# Design review: a helical minibinder for a FeoA domain

The target is a FeoA domain-containing protein from Chloroflexota, a member of a family associated with ferrous iron transport. The site spans several strands and adjoining loops, with hydrophobic side chains lying beside acidic ones.

Target sequence: MTPPESGKIPASLRRAIETAPQQPLDAIVRVRSADDETQSRLEAAGLTVRYRLNLVPQFVVTGPGQALLSLADAEWLVGVEVDRSVHTWQ

Starting binder, 87 residues: SKYENALKGMSAKEMKAQPQKVVDYFAYVADSQGNPYAQRIIRIVAKILDGGKKARVSRRQMRLLRRVARNDPQLRRAVRELEKLLP

Structure prediction before any mutation:
């Protein structure tokens, strides 16, 4: 029996962040609703919101990976995708 | 639909004046495709809009944009307009 899904951050990303928690990342944060409250929570965690997208419920953010980890259990968080260039993608 | 005309024949100059709208539409299309490089595509579009002639966009990066746009005539035109902003 697999454990319940406990986070919206992939295990490989969590390990990378834990290795360098203050390393800035470029990420897309998928959310339940891209509203003002969600944006405020991202900013309070230490992320800079570059764009709030209107056609999909997503934010384009930059900031330390530990800020992303601090949000891992938020109910409004659906998922986190990082810029693959941070992981040596061309 | 409203999304089918999101960029409404915008010129390169108009796109540079409204970068949020352009980024939003590319993100929408990449998401609808399930594109595994959606974050990279969004960043490339933003880099072109922010940097213009100073943007350093590789041939591979432009190929990703063209691939996203392949089956969307408005996006194909938008990619051609974005290319005008590059050296």
């Amino acid at each position: 029996m697999t454990p319940p899904e406990s986070g919206k951050i992939p295990a490989s990303l969590r390990r990378a962040i834990e290795t360098a928690p203050q390393q800035p990342l470029d990420a897309i944060v998928r959310v339940r609703s891209a509203d003002d409250e969600t944006q405020s929570r991202l900013e309070a965690a230490g992320l800079t919101v570059r764009y709030r997208l209107n056609l999909v419920p997503q934010f384009v953010v930059t900031g330390p990976g530990q800020a992303l980890l601090s949000l891992a259990d938020a109910e409004w968080l659906v998922g986190v995708e990082v810029d693959r260039s941070v992981h040596t993608w061309q | 639909s409203k999304y089918e005309n999101a960029l409404k024949g915008m010129s390169a100059k108009e796109m540079k004046a409204q970068p949020q709208k352009v980024v939003d539409y590319f993100a929408y299309v990449a998401d609808s495709q399930g594109n595994p490089y959606a974050q990279r595509i969004i960043r490339i579009v933003a880099k072109i809009l922010d940097g213009g002639k100073k943007a350093r966009v590789s041939r591979r990066q432009m190929r990703l944009l063209r691939r996203v746009a392949r089956n969307d005539p408005q996006l194909r035109r938008a990619v051609r307009e974005l290319e005008k902003l590059l050296p």

At the start, binder helix 2 lies along the target's Y51 to V56 stretch, while helix 3 meets target I28, Y51 and the acidic D26, E81 and D83. All structures and binding outcomes here are computed, and none is measured in the lab. Mutations always refer to the binder, and each variant is compared with the parent sequence, the best design up to that point.

## 1. R40I

R40I ranks about level with the parent sequence. The helix 3 arginine only grazes target D83 and S85, and isoleucine is just as marginal beside E81. The pose shifts and binder D24 loses its hydrogen bond to the target L55 backbone, with no net effect. R40 stays.

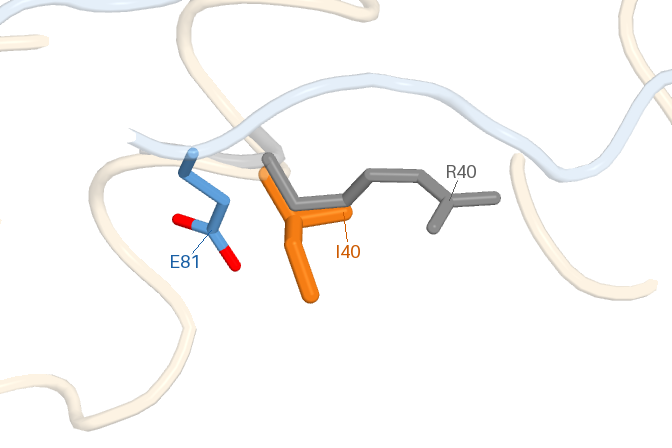
R40I near target E81, with the old binder overlaid on the new pose, the old side chain gray, the new one orange and target residues blue. Dashes in these pictures mark polar contacts in a single prediction; the discussion ignores those that don't recur across predictions.

## 2. D24T + A38K

D24T + A38K ranks lower and yields no reliable pose. In the parent sequence, D24 on helix 2 sits against target L53, N54 and L55 and hydrogen-bonds to the backbone of the last two, while A38 on helix 3 just brushes I28. Losing the carboxylate is the likelier cause, though this pair cannot separate the mutations.

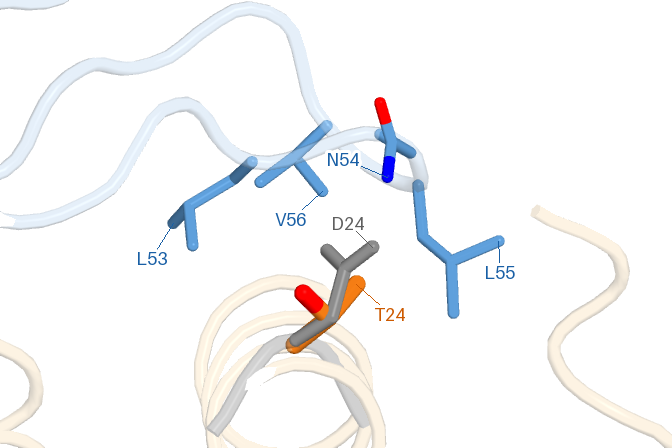
D24T, overlaid on the earlier design's pose, beside target L53, N54, L55 and V56.

## 3. R43K

Predicted binding is stronger with R43K. Both side chains reach from helix 3 to form salt bridges with target D26 and D83, so the local contacts do not explain the gain. A new salt bridge between binder D31 and target R30 may contribute. R43K enters the parent sequence.

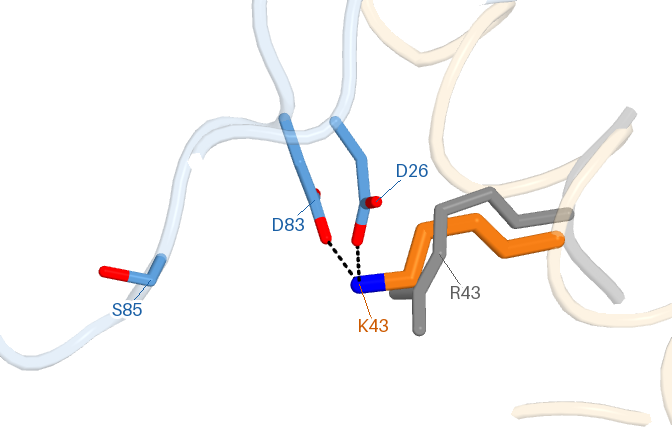
R43K with target D26, D83 and S85.

## 4. D24I

D24I is predicted to destabilize the complex severely, and again no dependable pose emerges. Isoleucine cannot accept hydrogen bonds from the backbone of target N54 and L55. Together with the threonine variant, this suggests that the loop needs aspartate's compact carboxylate as an anchor, despite the leucines nearby.

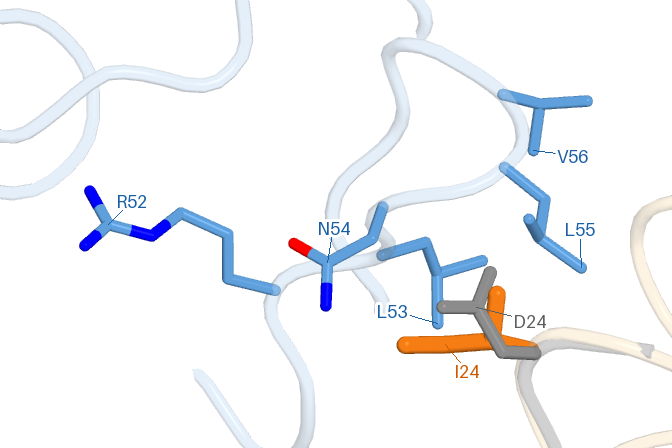
D24I, overlaid on the earlier design's pose, beside target R52 to V56.

## 5. A38I + Q39N

A38I + Q39N gives weaker predicted binding. Isoleucine 38 stays peripheral. Q39 on helix 3 touches target D26, A27, I28, V82 and D83, whereas the shorter asparagine retains only I28 and D83. The salt bridges from binder D31 to target R30 and binder R40 to target D83 also disappear. Reduced reach is a plausible cause, but neither mutation is tested alone.

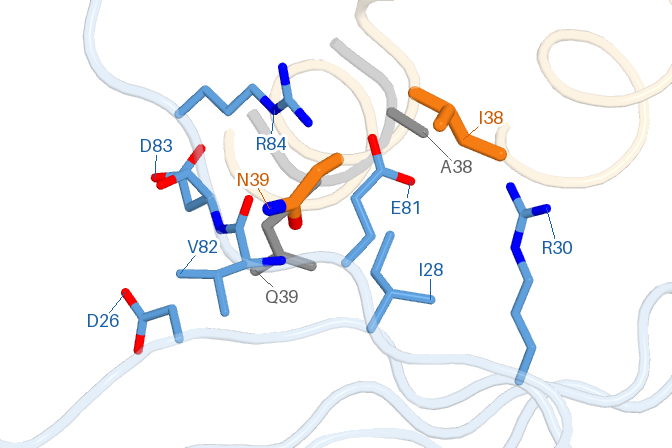
Q39N and A38I among target D26, I28, R30 and E81 to R84.

## 6. Y3N + D31Y

With Y3N + D31Y, the design ranks lower. Asparagine gives up the contact between binder loop residue Y3 and target L55. On helix 2, tyrosine 31 keeps the contact with target V56 and the hydrogen bond to Q58 but cannot form aspartate's salt bridge with R30. The pose shifts, and binder K43 loses its salt bridge to target D26. These losses may outweigh a new hydrogen bond from binder D50 to target Y51.

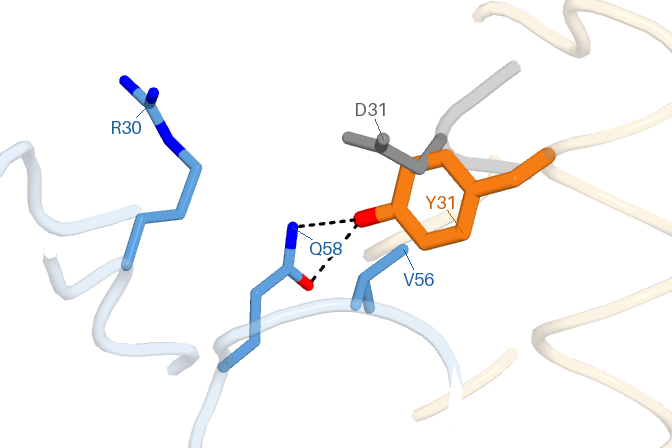
D31Y with target R30, V56 and Q58.

## 7. Q20N + K43M

Q20N + K43M is predicted to stabilize the complex. Asparagine on helix 2 preserves glutamine's contact with target Y51 and its hydrogen bond to the R52 backbone. Methionine surrenders lysine's salt bridges, yet stays against target D26 and D83 and also reaches the hydrophobic I28 and V60.

The pose shifts, bringing binder V23 onto target L53 and binder D50 into a hydrogen bond with target Y51, while the salt bridges of binder D31 and R40 are lost. Nonpolar burial at position 43 may drive the gain, although the mutations arrive together. Both are carried forward.

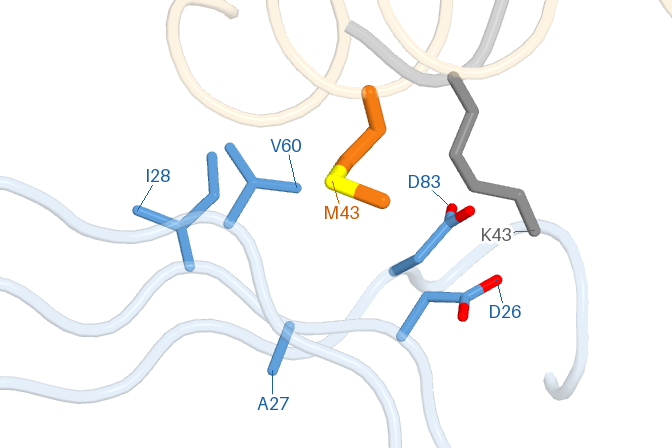
K43M with target D26, A27, I28, V60 and D83.

## 8. Y25A + A46M

Predicted binding weakens with Y25A + A46M. Position 25 on helix 2 skims target L55 either way. On helix 3, methionine 46 adds target R50 and V60 to alanine's contact with Y51. However, binder N20 loses its hydrogen bond to target R52, binder D50 its bond to Y51, and binder M43 its contact with I28. Despite gains elsewhere, the extra bulk probably unsettles these neighbors.

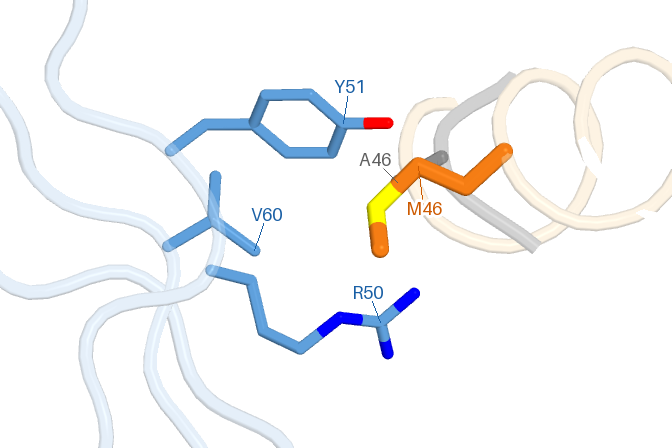
A46M with target R50, Y51 and V60.

## 9. A27I + Q61D

A27I + Q61D ranks far lower. Isoleucine on helix 2 presses against target L53 and L55, where alanine lightly touches L53 and V56. Binder V23, D24 and D31 lose contact with target Y51, L53 and V56, respectively, which suggests crowding. On helix 4, aspartate drops glutamine's faint contact with target W89, and its share of the decline is unknown.

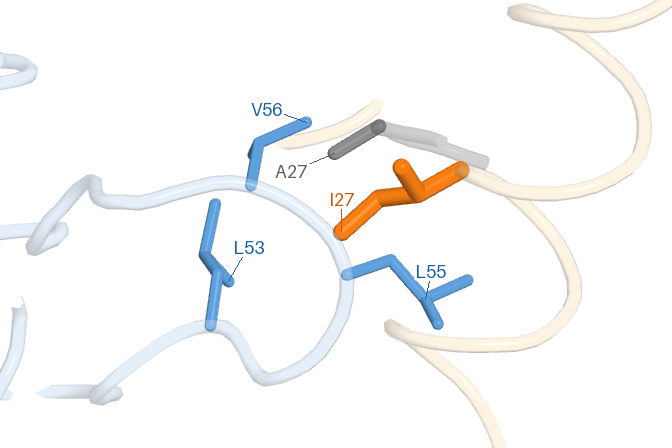
Binder mutation A27I with target L53, L55 and V56.

## 10. Q39K

Q39K is predicted to destabilize the complex. Lysine keeps glutamine's contacts with target I28 and E81 and adds a salt bridge to E81, so the contacts offer no clear explanation. One possibility is that a charge beside I28 costs more to desolvate than the salt bridge repays.

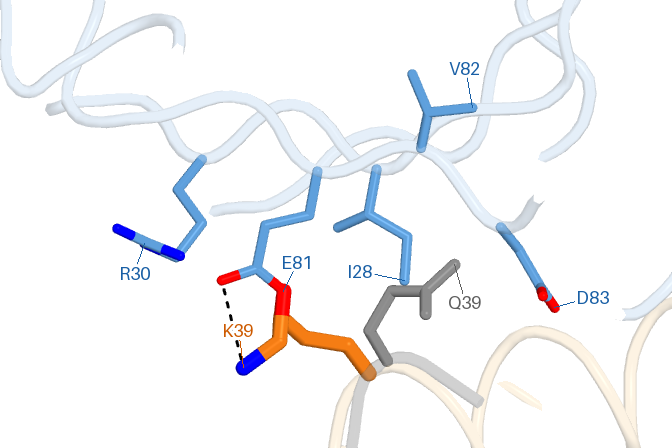
Q39K with target I28, R30, E81, V82 and D83.

## 11. Y3W + M43N

For Y3W + M43N, predicted binding is much weaker. Tryptophan maintains tyrosine's contact with target L55. Asparagine trades methionine's packing across target D26, I28, V60 and D83 for a hydrogen bond to D83. Uncovering the hydrophobic patch is the probable cause, though tryptophan may also play a part.

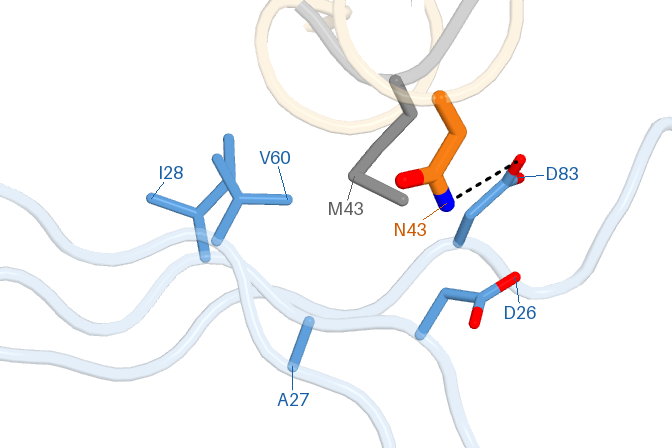
M43N with target D26, A27, I28, V60 and D83.

## 12. M43R

M43R, a return to the starting residue, ranks lower. Arginine touches target D26 and forms a salt bridge with D83 but leaves I28 and V60. This single mutation shows that the predictions prefer methionine to arginine here, apparently because covering those nonpolar residues matters more than pairing charges.

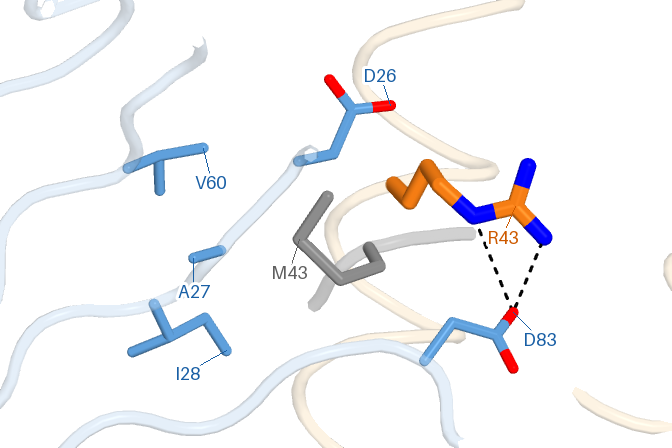
M43R with target D26, A27, I28, V60 and D83.

## 13. I42F

I42F sharply weakens predicted binding. Isoleucine on helix 3 rests against target I28, and phenylalanine extends to L53, Q58 and V60 as well. The wider contact does not account for the drop, but the rigid ring may be too large for the space between the proteins.

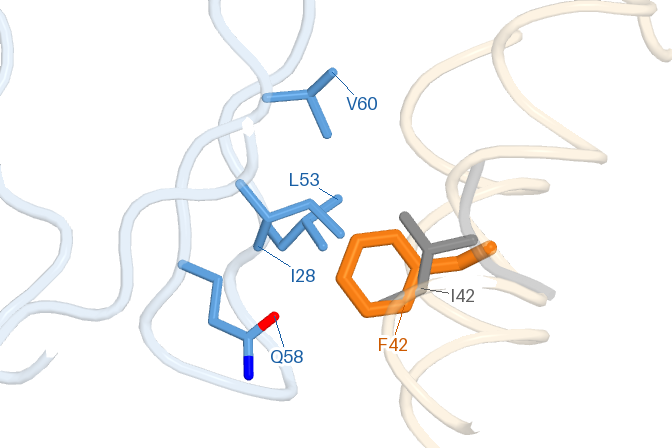
I42F with target I28, L53, Q58 and V60.

## 14. Q39K + I42F

Combined, Q39K + I42F ranks below the parent sequence. Lysine again forms a salt bridge with target E81, and the ring again spreads from I28 to L53, Q58 and V60. Binder D24 loses packing with target N54, as does binder M43 with target D26. The decline is milder than for I42F alone, for no evident reason.

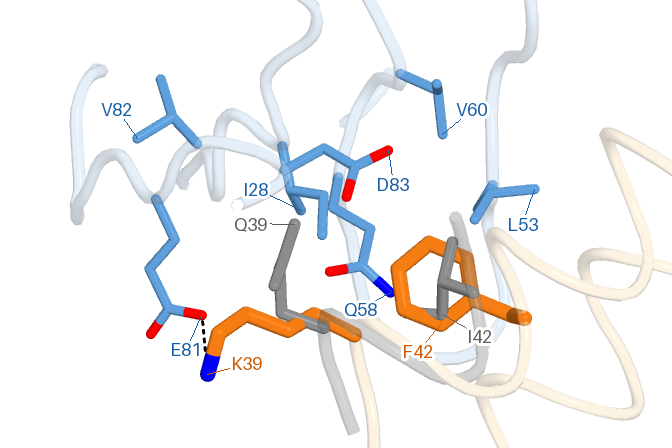
I42F and Q39K with target I28, L53, Q58, V60 and E81 to D83.

## 15. Q61V

Q61V leaves predicted binding essentially unchanged. The slight contact with target W89 vanishes, and binder K47 gains a salt bridge to target D26. That helix 4 contact seems dispensable, which points toward A27I in variant 9, although aspartate's charge could also matter. Q61 stays.

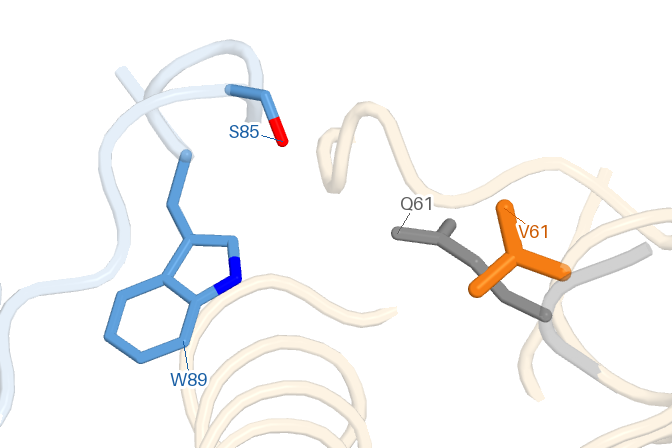
Q61V near target S85 and W89.

## 16. Y3E + G51L

Y3E + G51L ranks higher. Glutamate abandons the contact with target L55. Leucine on helix 3 settles against target W89, where glycine has no lasting contact. Binder M43 and A46 now meet W89 too, while binder D50 loses a salt bridge to target R50. Enclosing the tryptophan's indole ring is the likeliest source of the gain, though leucine is not tested alone. Both mutations join the parent sequence.

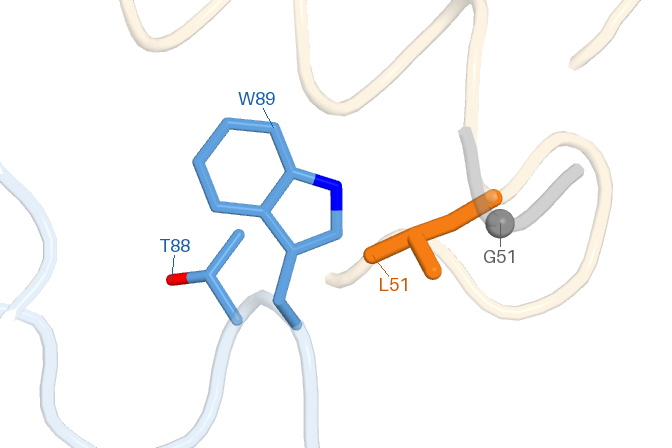
G51L with target T88 and W89.

## 17. Y25Q

The ranking holds about steady with Y25Q. Tyrosine and glutamine both merely graze target L55, so this helix 2 position appears to contribute little to the interface. Y25 stays.

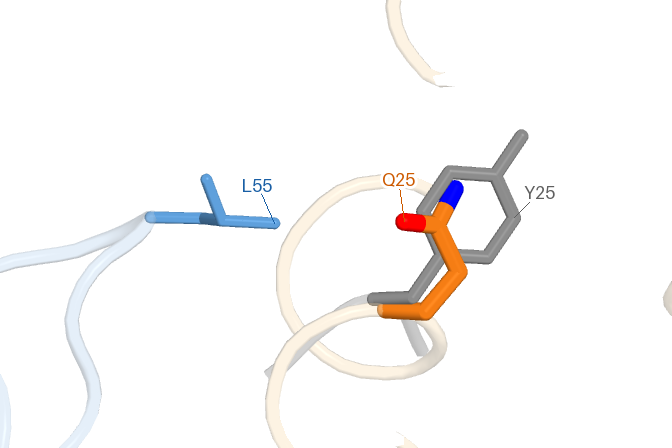
Y25Q near target L55.

## The resulting design

The best design is variant 16, which carries Y3E + Q20N + R43M + G51L relative to the start. It ranks far higher than the starting binder, and its interface is predicted with confidence.

Final sequence: SKEENALKGMSAKEMKAQPNKVVDYFAYVADSQGNPYAQRIIMIVAKILDLGKKARVSRRQMRLLRRVARNDPQLRRAVRELEKLLP

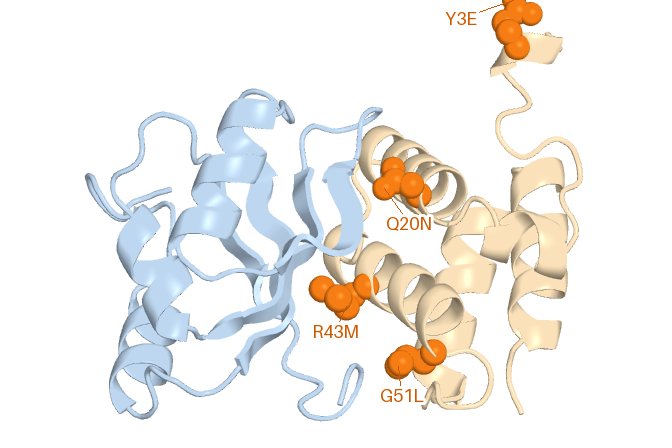
The final complex, with the target pale blue, the binder pale orange and side chains that differ from the start as orange spheres.

## What the predictions favor

On helix 2, the predictions favor aspartate at binder position 24, hydrogen-bonded to the backbone of target N54 and L55. Binder N20 supplies another backbone hydrogen bond, to target R52. Around these anchors, binder P19, V23, Y28 and D31 cover target Y51, L53, L55 and V56.

On helix 3, they favor a long, flexible, nonpolar side chain at position 43, with methionine spanning target I28, V60 and W89. Glutamine at 39 and isoleucine at 42 suit target I28, and leucine at 51 appears to help cover W89. At the edge of this patch, binder K47 pairs with target D26 and D83, and binder D50 hydrogen-bonds to target Y51 and W89.

The predictions disfavor replacing binder D24, placing lysine at 39, exchanging M43 for arginine or probably a short polar residue, and putting phenylalanine at 42. Evidence from paired mutations also suggests keeping alanine at binder positions 27 and 46. Positions 25, 40 and 61 tolerate the single substitutions tried, and the contact from binder Y3 appears expendable. Additional contacts or salt bridges do not by themselves strengthen predicted binding; the side chain also has to suit the space and leave its neighbors seated.